The surface this binder covers, on a BTB domain-containing protein from Pleosporales, consists of several strands with neighbouring helices and loops. It mixes hydrophobic side chains with charged ones. The binder, a 70-residue minibinder, meets it with two helices, a loop and a strand.

Target: MASNFLTLDVSGRKFRCSKAVLSTSPYFENLFARWEDSADRQVDGSYLIDADPDVFKHLLDFMRRPARFPLYWNREEGFDYLLYSKLEAEADYFMLEDLRDWIQEKKYLEVVEMRQVIHENKEAWEHCSGTSYLQHFILKGAIGGHGSTQIQAPDRLVTIETEISFDHEVLINNRA

Starting binder: NEAEAYKKFIKDYDRGFDDYTQKLAAAMKSGDDKKTDEALEALAKFLKDMNKKQKESGLRFFFFFRFKYQ

Here is the predicted structure of the unmutated complex.
């Protein structure tokens, strides 16, 4: 082999990547096996791919590090439903069956949990050094996290805990 | 669409959470234990109702939401 790298021309955008990364896709594995017969190879040596490069970028992220594939979610907007729909179609086209099935089965919707717990901590107040200020901590994260809100008065302390967490057992996992 | 439904849900949740916690804080500052207990119960009910609304919406593609009252 003359090179471990090649260039994909995805509808005018160039992606330089290794054959090893792409070989996880049977689509690309078959393409390289028939290199000399492929009409998609251009005069500059790049391989012409008829796909949306904005979506393809995410597929390449998956092929590079599937165990680190991100969750497209934040608190304000929720899941990126349009991107997941496009990813399902492109994962199917490029024969990335684990990613396609995970999206098609809507497993990404099961990753994010929000838990809220309300406590009243009456005994803790009896040992305070006499400060009676209302303290208010709320975490509004785009990424998972923990936050608490404390509401304090002379005889009462209320804590509201909020936790946004990710169920790692549901994340995309080629071996699951 | 799902994105619009999610944004409405989280807006209603944030507005209600702020409202009920402000009422709880006012009740606690007043020193009236009965008003404080009522405000606590109202906040807990709001959170349970929002969790129930999310589950009953049929929009399972909202984030999964669990609530515990202690």
């Amino acid at each position: 082999m003359a090179s471990n790298f090649l260039t994909l021309d995805v509808s005018g955008r160039k992606f330089r990547c290794s054959k090893a990364v792409l070989s996880t896709s049977p689509y690309f594995e078959n393409l390289f096996a028939r290199w000399e017969d492929s009409a998609d190879r251009q005069v500059d040596g790049s391989y012409l791919i008829d796909a949306d490069p904005d979506v393809f970028k995410h597929l390449l992220d998956f092929m590079r590090r599937p165990a680190r594939f991100p969750l497209y979610w934040n608190r304000e907007e929720g899941f990126d439903y349009l991107l997941y729909s496009k990813l399902e179609a492109e994962a199917d086209y490029f024969m990335l069956e684990d990613l396609r099935d995970w999206i098609q089965e809507k497993k990404y919707l099961e990753v994010v949990e929000m838990r809220q717990v309300i406590h009243e901590n009456k005994e803790a107040w009896e040992h305070c050094s006499g400060t009676s200020y209302l303290q208010h901590f709320i975490l509004k994260g785009a990424i998972g996290g923990h936050g608490s809100t404390q509401i304090q008065a002379p005889d009462r302390l209320v804590t509201i805990e909020t936790e946004i967490s990710f169920d790692h057992e549901v994340l995309i996992n080629n071996r699951a | 669409n799902e994105a619009e439904a999610y944004k409405k849900f989280i807006k209603d949740y944030d507005r209600g959470f702020d409202d009920y916690t402000q009422k709880l804080a006012a009740a606690m500052k007043s020193g009236d234990d009965k008003k404080t207990d009522e405000a606590l119960e109202a906040l807990a009910k709001f959170l349970k109702d929002m969790n129930k609304k999310q589950k009953e919406s049929g929009l399972r593609f909202f984030f999964f939401f669990r609530f515990k009252y202690q």

All structures and effects here come from a prediction model and may not reflect real binding. Residues numbered up to 70 are the binder's, and higher numbers are the target's. The starting design is the first running best, and each trial builds on the running best of the moment.

## Trial 1

Problem: What does D37E+F64L+R66L do to predicted affinity?

Solution: Nothing meaningful, and the running best stays. Helix residue 37 loses its salt bridge to R156, while strand residues 64 and 66 lose their backbone hydrogen bonds to the target. New contacts from F62 to V112 and M114 may compensate.

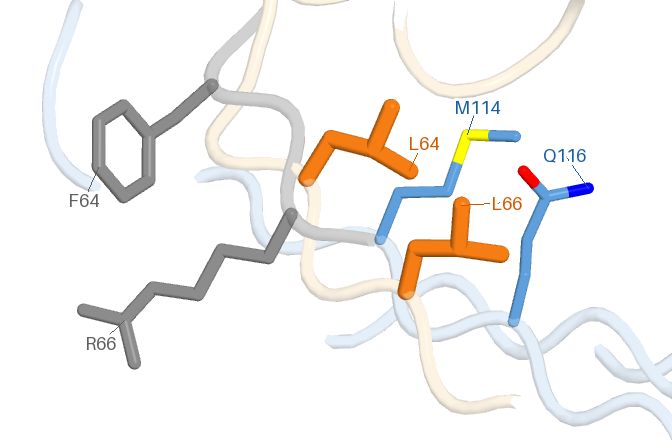
F64L+R66L near M114 and Q116, with the old binder overlaid on the new pose: old side chains gray, new ones orange, target residues blue. The close-ups each come from a single predicted structure, whose polar contacts are dashed; a bond that most other predictions lack is treated as absent in the text.

## Trial 2

Problem: Is L40D+R60H predicted to bind worse than the running best?

Solution: Yes, far worse, so it is dropped. L40, in the second helix, rests against V158, whereas aspartate finds no stable partner and the pose shifts. Loop residue 60 loses only a faint contact with L109, so charge at a hydrophobic spot is the likelier cause.

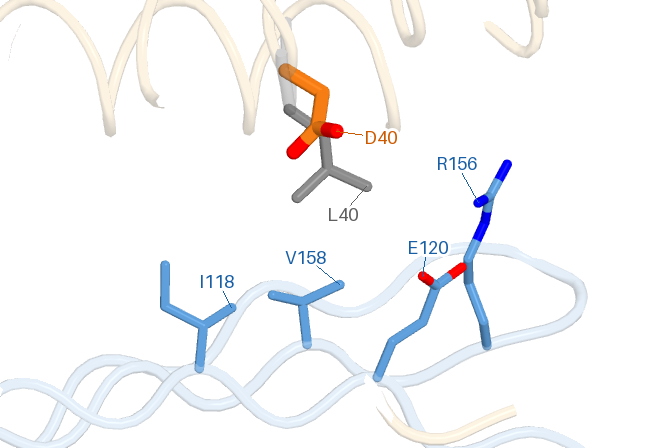
L40D with target I118, E120, R156 and V158.

## Trial 3

Problem: In predicted binding, is I10L+D33N+F67M an improvement or a regression?

Solution: Neither, and it is not kept. L10, in the first helix, meets R75 more fully. Neutral N33 keeps a backbone hydrogen bond to R156 but loses the salt bridge, and M67 retains I118 while releasing Q116. These small changes may cancel.

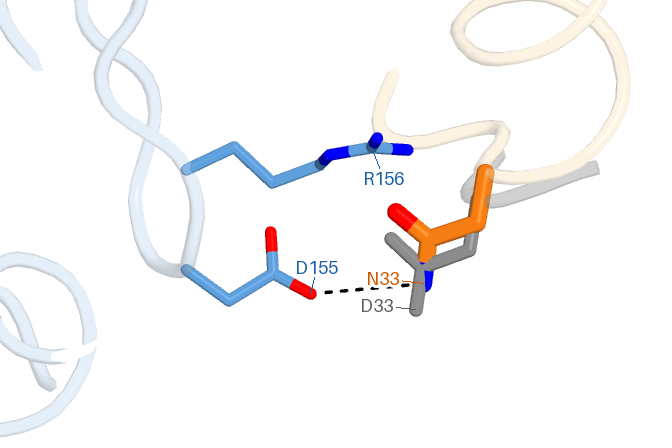
D33N beside target D155 and R156.

## Trial 4

Problem: Does I10M+Y69K compromise predicted recognition of the target?

Solution: No, recognition improves, making this the running best. I10 only grazes R75, but the longer, flexible methionine lies against both R75 and M114. Residue 69 trades contact with I118 for backbone pairing with E120, and the strand realigns as the pose shifts. Either substitution could be responsible.

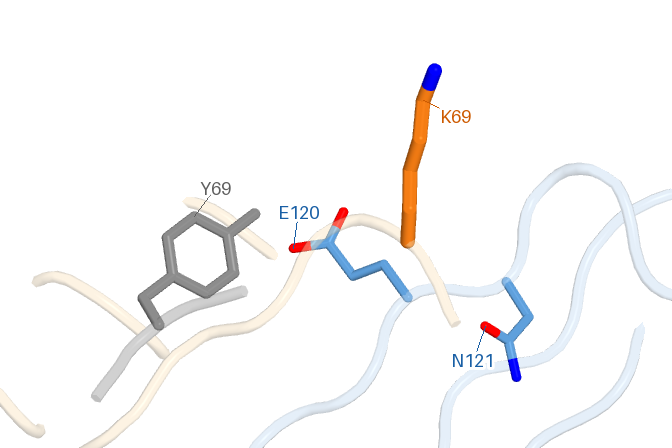
Y69K near target E120 and N121, with the old binder overlaid on the new pose.

## Trial 5

Problem: Does Y13R+F67Y hold the target more tightly in the model?

Solution: Seemingly not; its grip loosens, and it is discarded. R13 keeps tyrosine's contacts with M114 and Q116 but brings positive charge near R75, which probably repels it. Y67 hydrogen-bonds to E120 and touches I118, yet loses phenylalanine's backbone pairing and its contacts with V117 and H119.

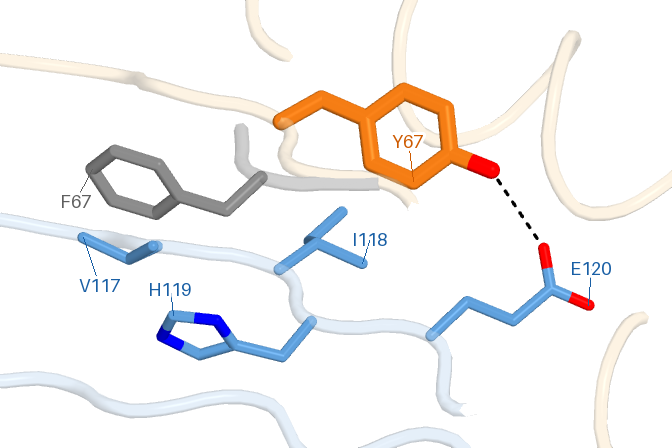
F67Y with target V117, I118, H119 and E120.

## Trial 6

Problem: Tag the predicted binding of R60P+F65L+Q70N as better, worse or tie.

Solution: Worse by a wide margin, so it is dropped. F65 touches R115 and V117 and pairs with the backbone of Q116 and I118, while leucine merely brushes Q116. P60 gains contact with L109, though proline may constrain the loop. N70 loses a slight contact with N121.

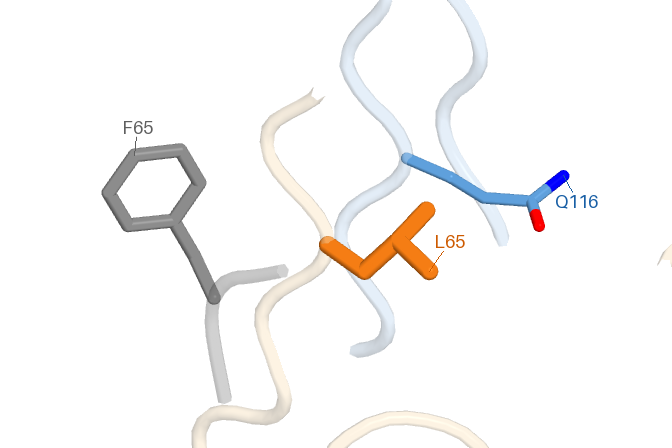
F65L near target Q116, with the old binder overlaid on the new pose.

## Trial 7

Problem: What does F65L+R66M do to predicted affinity?

Solution: It lowers it, and the running best stands. L65 again hardly reaches Q116. M66 takes over the backbone pairing with Q116 and I118 but cannot form arginine's salt bridge to E120. Pairing at F61 and F63 also disappears, suggesting a less secure strand.

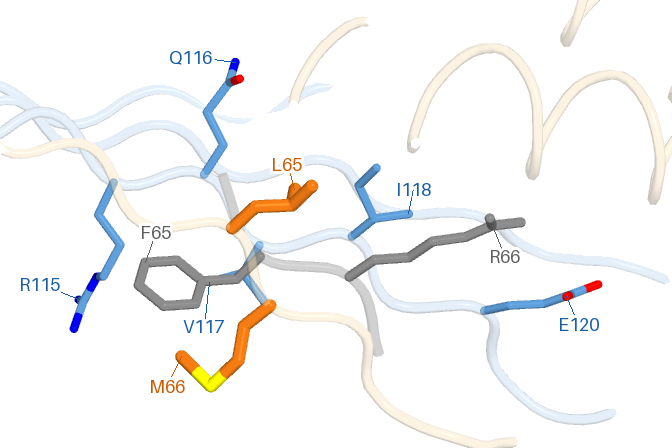
F65L+R66M with target R115, Q116, V117, I118 and E120.

## Trial 8

Problem: Is M10D+F61M predicted to bind worse than the running best?

Solution: Yes, far worse, and it is discarded. The model cannot place this binder reliably, so no new contacts can be read. Both original residues touch M114, and a short, charged aspartate is plausibly a poor replacement for methionine there, though F61M may contribute.

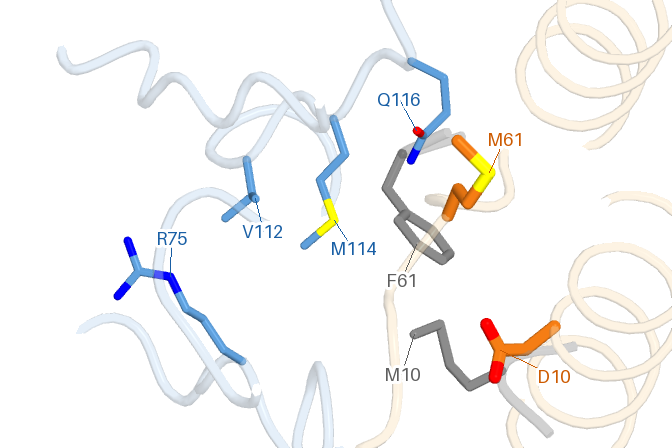
M10D+F61M with target R75, V112, M114 and Q116.

## Trial 9

Problem: In predicted binding, is R66K+F67Y+Q70K an improvement or a regression?

Solution: A regression, so it is not kept. K70 gains a salt bridge to E123 and backbone pairing with E120. However, K66 exchanges the E120 salt bridge for pairing with Q116 and I118, and Y67 again leaves V117 and H119 for I118. The losses apparently dominate.

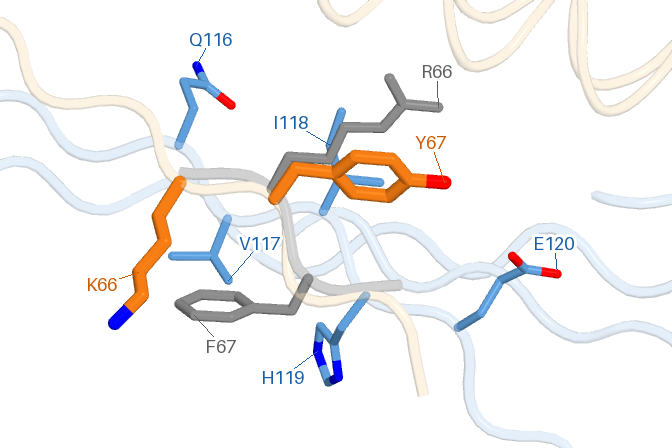
R66K+F67Y with target Q116, V117, I118, H119 and E120.

## Trial 10

Problem: Does L47F+F61L+K68V compromise predicted recognition?

Solution: No, recognition improves, and this becomes the running best. In the second helix, L47 touches only Q116, while the larger phenylalanine also reaches hydrophobic I118 and I160. Residue 61 moves from M114 to V112. K68 scarcely meets E120, but valine, which favors strands, pairs with I118 and E120 and touches H119. The credit cannot be divided among the three.

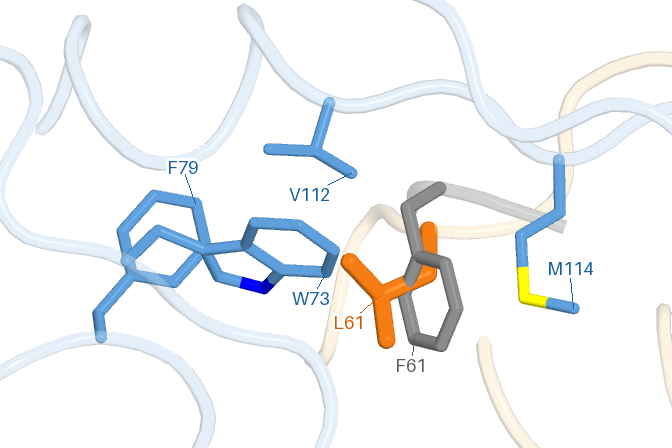
F61L with target W73, F79, V112 and M114.

## Trial 11

Problem: Does N51K+R66M+Q70N hold the target more tightly in the model?

Solution: Seemingly not; its grip stays similar, and the running best remains. Helix position 51 has no lasting target contact either way. M66 and N70 preserve their backbone pairing, which may matter more than Q70's lost contacts with N121.

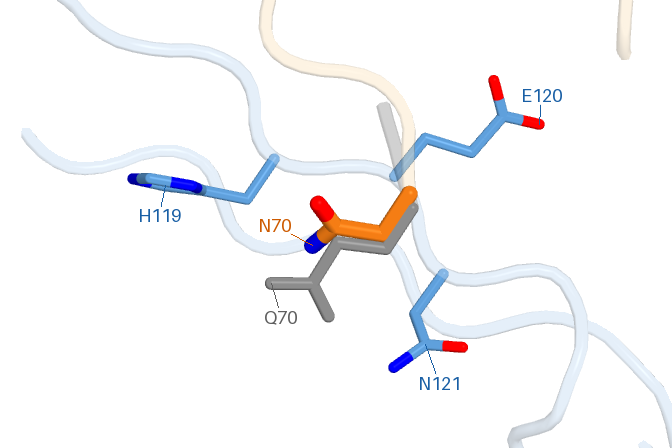
Q70N beside target H119, E120 and N121.

## Trial 12

Problem: Tag the predicted binding of L40R+F62W+F67Y as better, worse or tie.

Solution: Worse, so it is dropped. Loop residue 62 goes from skimming M114 to engaging E110, V112, E113 and M114, and Y67 adds a hydrogen bond to E120. R40 forms a salt bridge with E120 but abandons V158 and approaches positively charged R156, which may outweigh the gains.

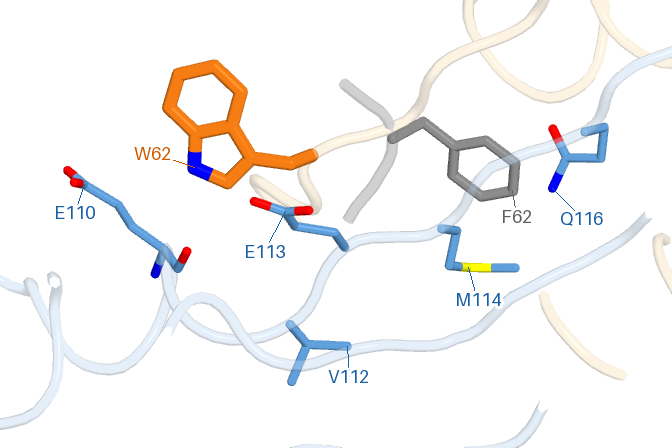
F62W with target E110, V112, E113, M114 and Q116.

## Trial 13

Problem: What does A3K+F65L do to predicted affinity?

Solution: It lowers it, and neither substitution is kept. In the first helix, K3 stays against Y81 and gains a salt bridge to E77, while K7 loses its packing there. L65 retains Q116 but loses I118, perhaps because leucine lacks the ring's reach.

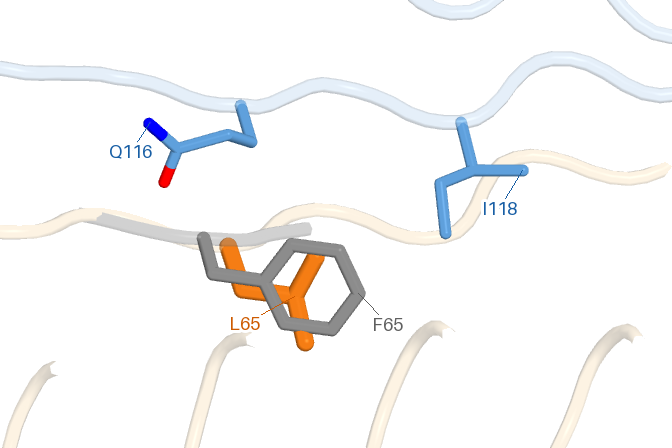
F65L beside target Q116 and I118.

## Trial 14

Problem: Is T36W+V68F predicted to bind worse than the running best?

Solution: Yes, it is worse and is discarded. F68 keeps valine's contacts and adds V117. In the second helix, W36 extends beyond R156 to I151, V158 and E120. Meanwhile A25 loses I151, and M28 loses R156 and V158, suggesting that tryptophan crowds out its neighbours.

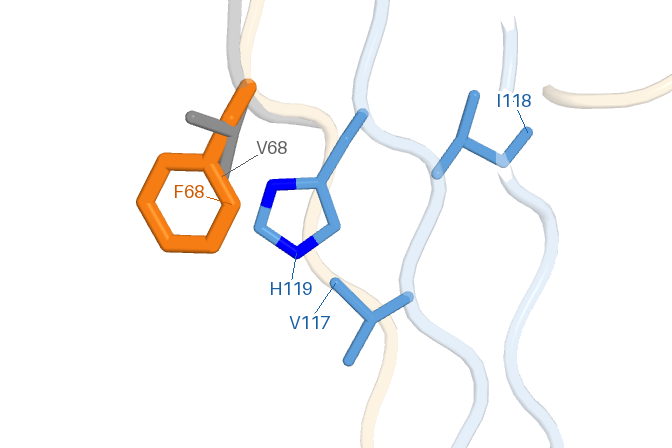
V68F with target V117, I118 and H119.

## Trial 15

Problem: In predicted binding, is L61G+Q70N an improvement or a regression?

Solution: Neither, so the running best holds. Glycine gives up most of leucine's contact with V112, but F62 moves in and may compensate. N70 loses the hydrogen bond to N121 while still touching it and pairing with E120.

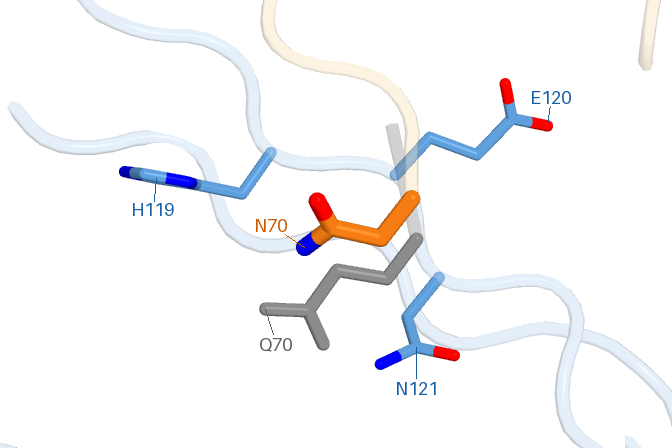
Q70N with target H119, E120 and N121.

## What the target wants

The overall best comes from trial 10 and carries I10M+L47F+F61L+K68V+Y69K. It is predicted to bind far better than the start, with a confidently modelled interface.

Final binder: NEAEAYKKFMKDYDRGFDDYTQKLAAAMKSGDDKKTDEALEALAKFFKDMNKKQKESGLRLFFFFRFVKQ

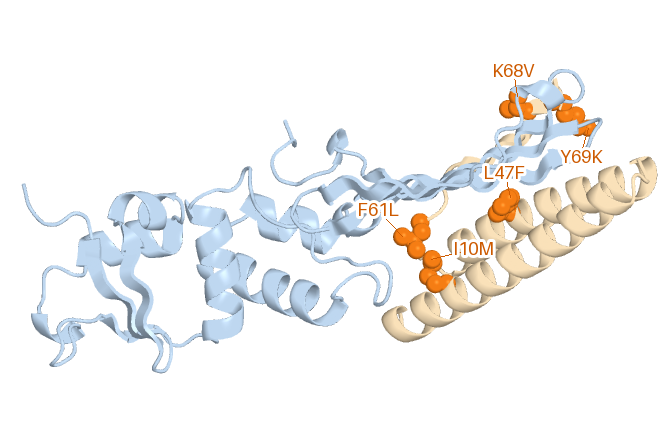
The final complex, with the target pale blue, the binder pale orange and side chains that differ from the start as orange spheres.

The predictions favor a binder strand, here residues 64 to 70, that pairs with the target's backbone at Q116, I118 and E120. They favor phenylalanine at 65 and 67 and valine at 68. From the helices, they favor hydrophobic side chains: M10 against R75 and M114, M28 and L40 against V158, and F47 against I118 and I160. Salt bridges from K7 to E77, D14 to R75, and D33 and D37 to R156 complete the modelled interface. Positions 51, 61, 66 and 70 appear more tolerant.

The predictions argue against charge at 40, aspartate at 10, arginine at 13, tryptophan at 36, leucine at 65 and tyrosine at 67. Each appears only alongside other substitutions, so these cautions are inferences, best supported where the setback recurs, at 40, 65 and 67.